Scientist: The target is an FtsK gamma domain-containing protein from Paenibacillus: MNEITQEYIDDSIKKANGIYDEIVGKAKSNGVIYVEWVMRTFSVNWYGASYVIERMEDEGLCGSWQKEGYRKMF

The starting nanobody, numbered sequentially along its chain, is: QVQLQESGGGLVQPGGSLRLSCAASGFTVSRHFMSWVRQAPGEGREWVSSISVFIGRTYYADSVKGRFTIARDNVKNTLYLLMDSLKSDDTAVYYCARFDPLTGTTSWGQGTQVTVSS

Predicted starting complex, target first:
């Protein structure tokens, strides 16, 4: 069974959260944020990237997801 | 084995309501980006709604915003689409879709037919 485990997800989040302020700073300079950009730029996986982007939205740092696949940084 | 099974479609009058269900097995719904997509006869697939992995934020196409609600039940491992104020333009086969971030691919169910006709 190749199901993604909760431990894998938790570890992914921990790694991305550890560099959260760096991600926010670079995203503000970029003007937009999307999952693939975070994954590529910071070498984090989809779960880590997705989590920190949702955290940024929750904290008012970016807008909602758009069908074009990105969010505006505030 | 990953399986998605949509149900709850049917024939309904304009202004009516339906609740679609997508029973999932072989994976945990709350751990994946989940979507509803629809396809009208002779047309391509149109994104309808999505729900995020962690906080459960919901997203809607402009054509359904305010009328449709996406939800999930983590105990039943099931995704829902609550459809209100249905219009003839909503007639389509509705598919539940799971994004797999490990492969970059999307898994689909068999679809459930929704027909809105007076």
């Amino acid at each position: 069974m190749n199901e993604i485990t909760q431990e894998y997800i938790d570890d992914s989040i921990k790694k991305a959260n550890g560099i959260y302020d760096e991600i926010v700073g670079k995203a503000k300079s970029n003007g937009v944020i999307y999952v693939e950009w975070v994954m590529r730029t910071f070498s984090v996986n989809w779960y880590g990237a997705s989590y920190v982007i949702e955290r940024m939205e929750d904290e008012g740092l970016c807008g909602s997801w758009q069908k074009e696949g990105y969010r505006k940084m505030f | 084995q990953v399986q998605l099974q949509e149900s709850g479609g049917g024939l309904v009058q304009p202004g009516g309501s339906l609740r679609l269900s997508c029973a999932a097995s072989g994976f945990t719904v709350s751990r994946h980006f989940m979507s509803w997509v629809r396809q009208a006869p002779g047309e391509g697939r149109e994104w309808v709604s999505s729900i995020s992995v962690f906080i459960g934020r919901t997203y809607y196409a402009d054509s359904v915003k305010g009328r449709f609600t996406i939800a999930r039940d983590n105990v039943k491992n099931t995704l829902y689409l609550l459809m209100d104020s249905l219009k003839s333009d909503d007639t389509a086969v509705y598919y539940c879709a799971r994004f797999d971030p490990l492969t970059g691919t999307t898994s689909w169910g068999q679809g459930t037919q929704v027909t809105v006709s007076s």

Colleague: Every structure and binding outcome here comes from computation, not from experiment.

Scientist: Is the binder likely to gain or lose affinity with I to V at position 55 and Y to H at position 59?

Colleague: It is predicted to lose affinity, so the start remains the parent. Both substitutions shrink CDR2 side chains, but neither design has a reliable pose, so contacts cannot explain the loss.

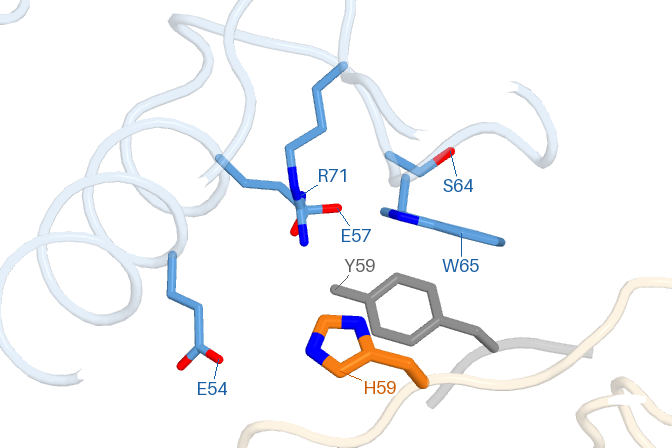
Y to H at position 59, old side chain gray and new orange, with target E57, W65 and R71 in blue. Each close-up shows one of several predicted models, with close polar atoms joined by dashes; the text follows the consensus of the predictions, so the two can differ.

Scientist: Is I to Y at position 55 bad news for binding?

Colleague: No, predicted binding rises sharply, and this becomes the parent. The binder now docks convincingly. Its Y55 lies against target Y51, E54, R55 and D58, with a backbone hydrogen bond to E54. A broad ring with a polar tip plausibly suits this partly aromatic, partly charged helix surface.

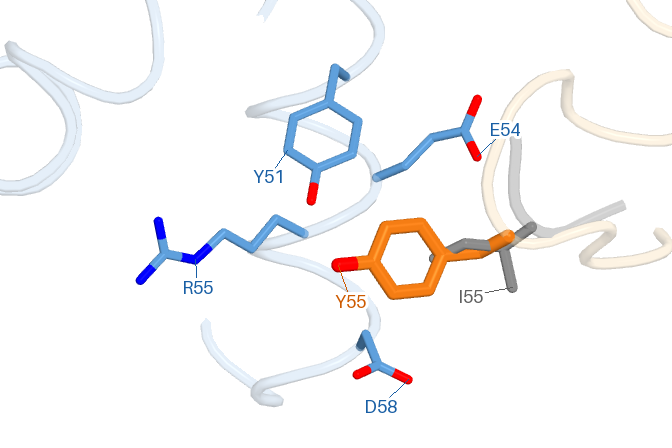
I to Y at position 55, with target Y51, E54, R55 and D58.

Scientist: Do V to P at position 53, Y to R at position 55 and L to E at position 102 improve recognition?

Colleague: No, predicted recognition is far worse, with no dependable pose. In the parent, binder V53 rests on target W46 and CDR3's L102 on target I4. The design alters both nonpolar contacts and removes the binder's Y55 ring, so blame cannot be separated.

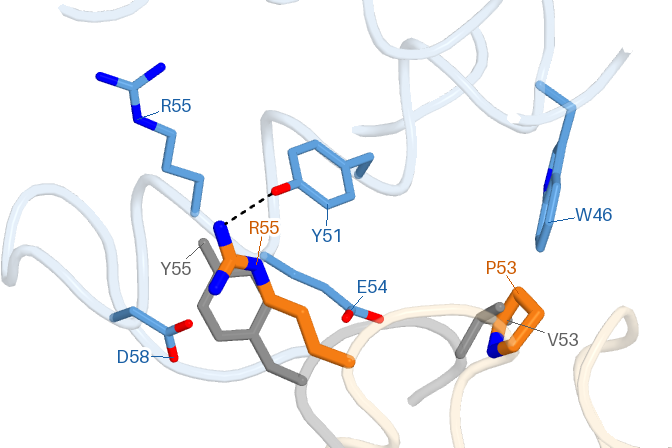
Y to R at position 55 and V to P at position 53, with target W46, Y51 and E54.

Scientist: Do H to N at position 32, V to P at position 53 and Y to R at position 55 make it stickier?

Colleague: No, far less sticky, as modelled. Binder N32, like the histidine, only grazes the target. Binder P53 loses target W46 and the backbone hydrogen bond to E54, consistent with proline lacking an amide hydrogen. Binder R55 forms a salt bridge with target D58 but gives up the tyrosine's packing.

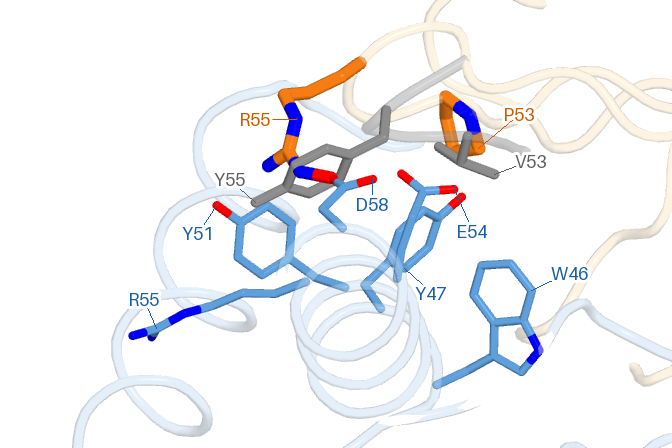
Y to R at position 55 and V to P at position 53, with target W46, Y47, E54 and D58.

Scientist: Would you keep or drop R to Y at position 31 with H to N at position 32?

Colleague: Either way; predicted binding hardly shifts, and the parent stays. In CDR1, Y31 loses arginine's salt bridge to target E3 and hydrogen bond to I4, but retains contact with I9 and a backbone bond to Y47. Binder N32 loses only glancing contacts. Arginine's charge seems dispensable here.

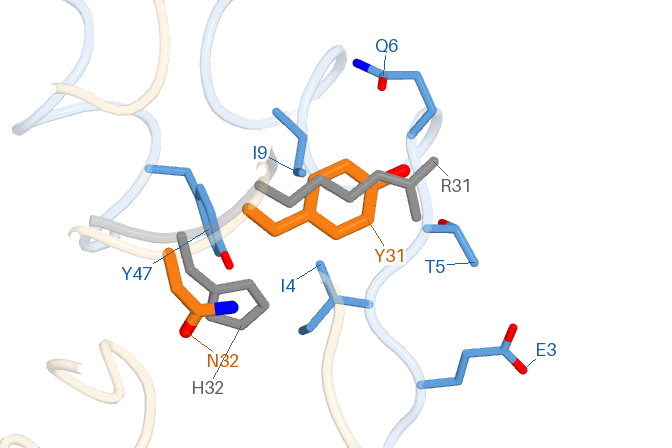
R to Y at position 31 and H to N at position 32, with target E3, I4, I9 and Y47.

Scientist: Is it neutral to combine G to T at position 26, V to N at position 53 and Y to F at position 59?

Colleague: No, it is predicted to be very detrimental, leaving the pose uncertain. Binder G26 only brushes target E3, but binder Y59 hydrogen bonds to target E57 and R71, which phenylalanine's side chain cannot do. Asparagine also puts a polar group where valine meets target W46. Either could matter.

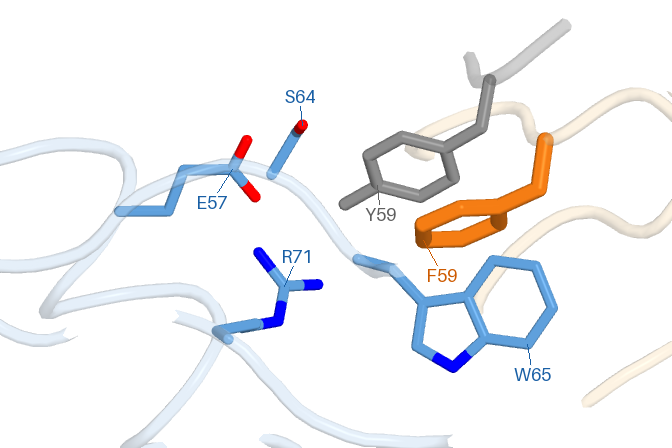
Y to F at position 59, with target E57, S64, W65 and R71.

Scientist: Is affinity likely to rise or fall with G to F at position 56 and P to L at position 101?

Colleague: It is expected to fall steeply, and no trustworthy pose remains. The parent's G56 skims target E54, while its P101, in CDR3, sits against target I4, W46 and Y47. Both replacements add bulk, so crowding is a possible cause.

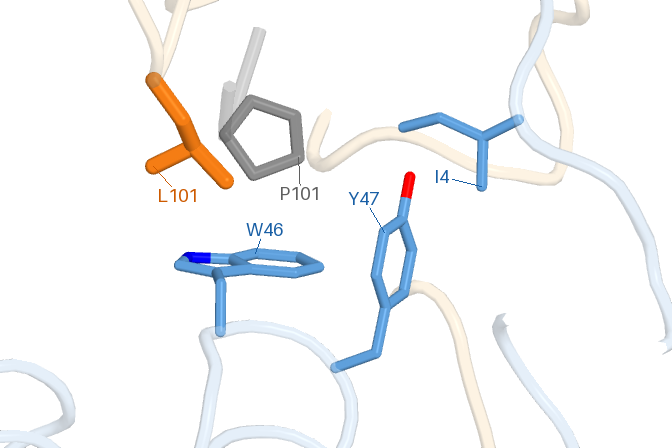
P to L at position 101, with target I4, W46 and Y47.

Scientist: Is P to G at position 101 bad news?

Colleague: No, good news: predicted binding rises, and G101 is carried forward. Proline's packing gives way to faint contact with target W46 and Y47, while binder R57 gains a salt bridge to target E57. Glycine may let CDR3 settle more comfortably, though the local contacts don't explain the gain.

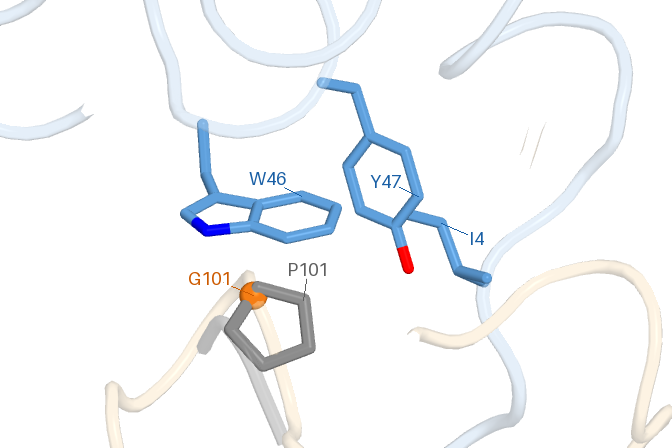
P to G at position 101, with target I4, W46 and Y47.

Scientist: Does recognition improve with F to M at position 27, F to Y at position 54 and L to F at position 102?

Colleague: No, computed recognition worsens. Binder M27 still just brushes target E3, and binder F102 reaches target I4 as well as Y8. Binder Y54 adds a hydrogen bond to target Y47's backbone, but binder R31 loses its bond to that residue and binder R57 its salt bridge. The added hydroxyl may fit poorly near nonpolar target I9 and I13, though it isn't tested alone.

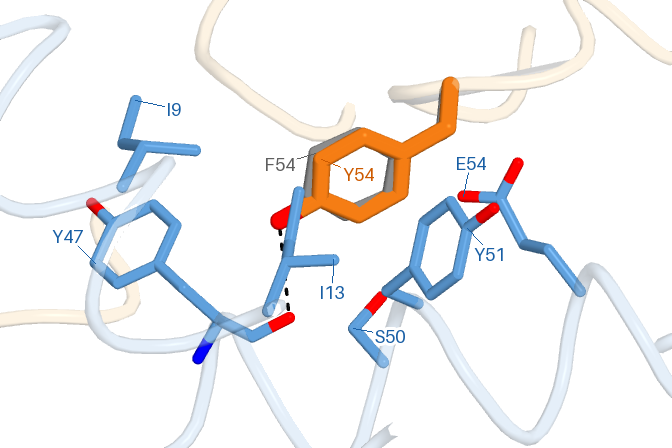
F to Y at position 54, with target I9, I13, Y47 and Y51.

Scientist: Is the binder stickier with R to Y at position 31, V to P at position 53 and Y to R at position 55?

Colleague: No, it is predicted to be much less sticky. Binder P53 keeps contact with target W46, and binder R55 bonds to target Y51 and D58, yet both positions lose their backbone hydrogen bonds to target E54. New polar contacts apparently cannot replace those bonds and the aromatic packing.

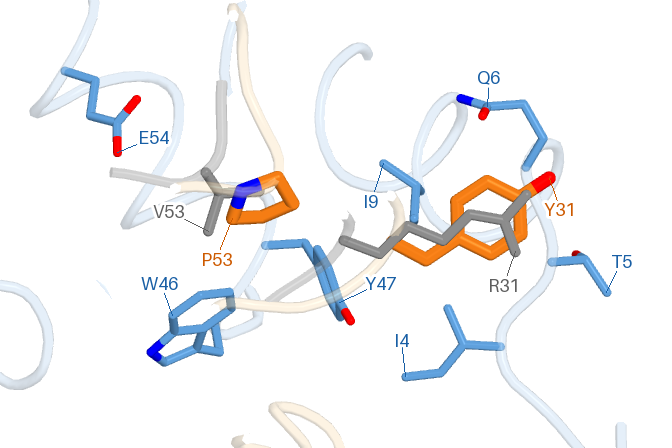
R to Y at position 31 and V to P at position 53, with target I9, W46, Y47 and E54.

Scientist: Would you keep T to L at position 28 with F to W at position 33?

Colleague: Keep it; predicted binding improves, making this the parent. In CDR1, L28 loses threonine's side-chain hydrogen bond to target E3 but keeps the backbone one, and binder H32 now bonds to E3. Binder W33 meets target W46 and W65 as phenylalanine does, perhaps covering them better with its larger ring. Neither substitution earns the credit alone.

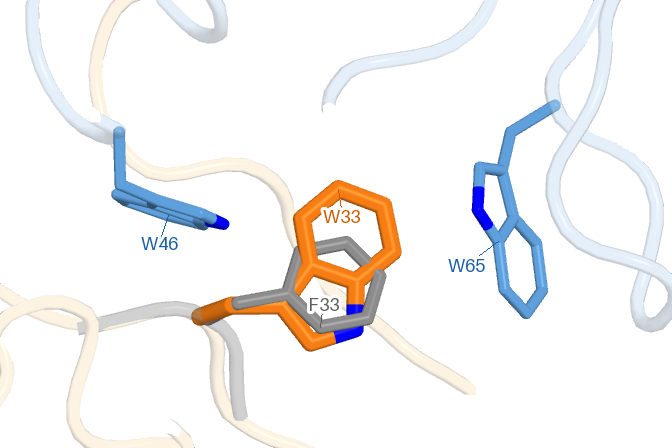
F to W at position 33, with target W46 and W65.

Scientist: Are R to Q at position 31, S to R at position 52 and L to K at position 102 neutral together?

Colleague: No, they are strongly detrimental in the prediction. Binder Q31 loses the hydrogen bond to target I4, while binder K102 keeps leucine's partners. In CDR2, R52 gains a salt bridge with target E54 but approaches the positive target R71, and binder V53 loses its backbone bond to E54. Bulk and repulsion may be disturbing the loop.

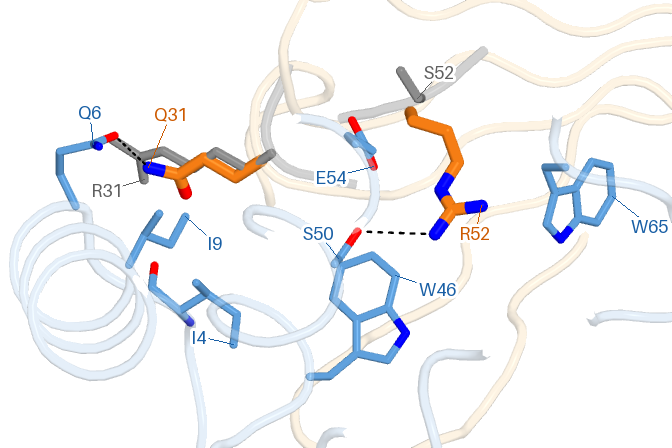
R to Q at position 31 and S to R at position 52, with target I4, Q6, S50 and E54.

Scientist: Assess the likely affinity change for R to M at position 31, S to D at position 52 and F to R at position 54.

Colleague: A large loss is predicted, without a credible pose. The parent's S52 hydrogen bonds to target E54, which aspartate would probably repel. Its F54 nestles against target I9, I13 and Y51, likely a poor home for arginine's charge. Methionine also lacks the polar tip of binder R31.

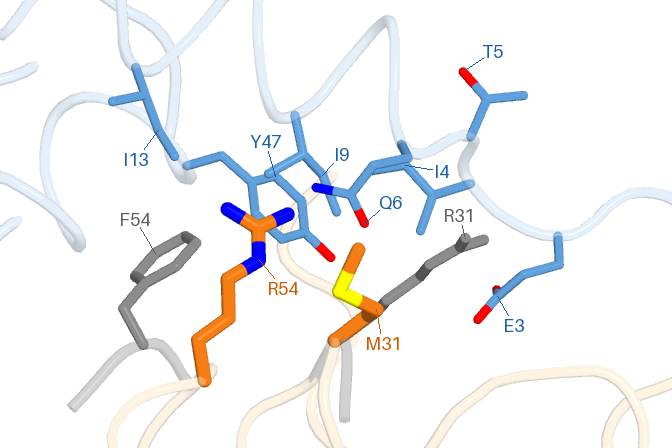
F to R at position 54 and R to M at position 31, overlaid on the parent's pose, with target I4, I9, I13 and Y47.

Scientist: Is S to T at position 52 with G to L at position 104 bad news?

Colleague: No, it's neutral news for predicted binding, so the parent stays. Binder T52 preserves the hydrogen bond to target E54. In CDR3, L104 reaches target M39 and W46 where glycine has no lasting contact, and binder R98 gains a salt bridge to target E3. Extra contacts need not mean a better design.

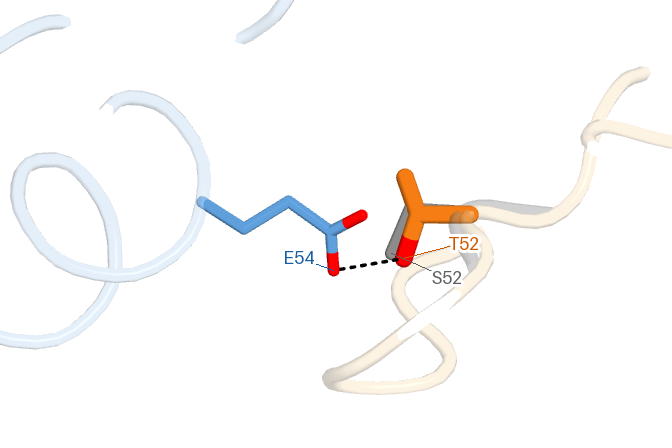
S to T at position 52, with target E54.

Scientist: Does S to T at position 52 alone improve recognition?

Colleague: No; predicted recognition is essentially unaffected, and the parent stands. Both residues touch target E54 and offer it a hydroxyl, and there seems to be room for threonine's extra methyl.

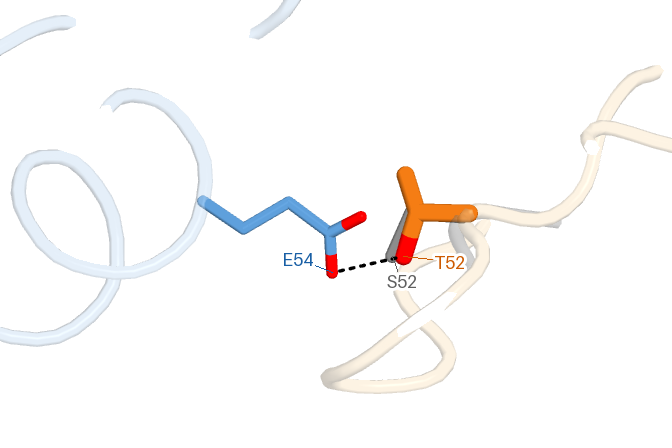
S to T at position 52, beside target E54.

Scientist: Does V to H at position 53 make the binder stickier?

Colleague: No, it is predicted to be far less sticky, and its placement becomes unreliable. This isolates position 53. Compact, nonpolar valine probably fits against target W46 while positioning the backbone to bond with target E54, an arrangement a larger, more polar ring may not allow.

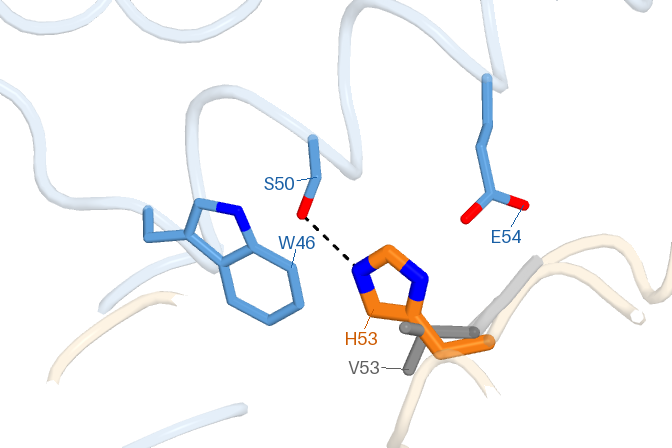
V to H at position 53, with target W46, S50 and E54.

Scientist: Would you keep or drop S to T at position 52, R to T at position 57 and G to L at position 104?

Colleague: Keep them; predicted binding improves. Binder T52 holds target E54, binder L104 meets target W46, and binder F27 settles against target E3. In CDR2, T57 only grazes target E57, giving up arginine's salt bridges to E57 and D58. Since the other two substitutions are neutral together, position 57 appears to make the difference in this background, though its contacts don't show why.

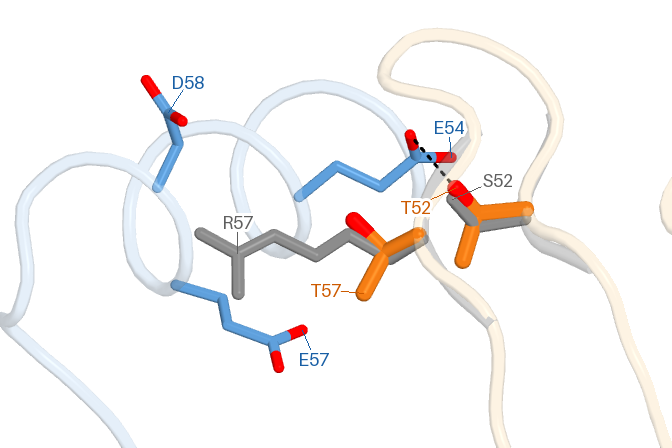
S to T at position 52 and R to T at position 57, with target E54, E57 and D58.

Scientist: Which design is best overall?

Colleague: That one, predicted to bind far better than the start. It carries L28, W33, T52, Y55, T57, G101 and L104: QVQLQESGGGLVQPGGSLRLSCAASGFLVSRHWMSWVRQAPGEGREWVSSITVFYGTTYYADSVKGRFTIARDNVKNTLYLLMDSLKSDDTAVYYCARFDGLTLTTSWGQGTQVTVSS

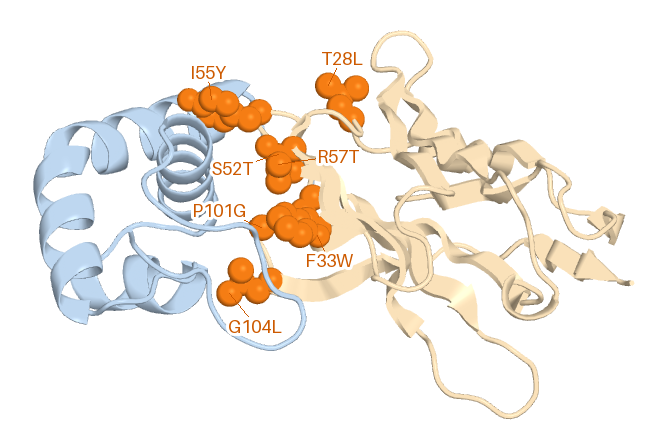
The final complex, target pale blue and binder pale orange, with side chains that differ from the start as orange spheres.

Scientist: What does this target want from a binder?

Colleague: The predictions favor a CDR2 that grips target E54 through a small hydroxyl side chain at position 52 and the backbone of positions 53 to 55. They favor valine at 53 against target W46, phenylalanine at 54 against target I9 and I13, tyrosine at 55 along the helix, and tyrosine at 59 bonding to target E57 and R71.

Around that core, they favor a large aromatic at binder position 33 against target W46 and W65, CDR1 hydrogen bonds to target E3 and Y47, leucine at 102 against target I4 and Y8, glycine at 101, and threonine over arginine at 57.

They argue against replacing binder V53 and, from combined substitutions only, against charges at 52, 54 or 55. Trading the core's packing and backbone hydrogen bonds for a salt bridge is expected to weaken binding.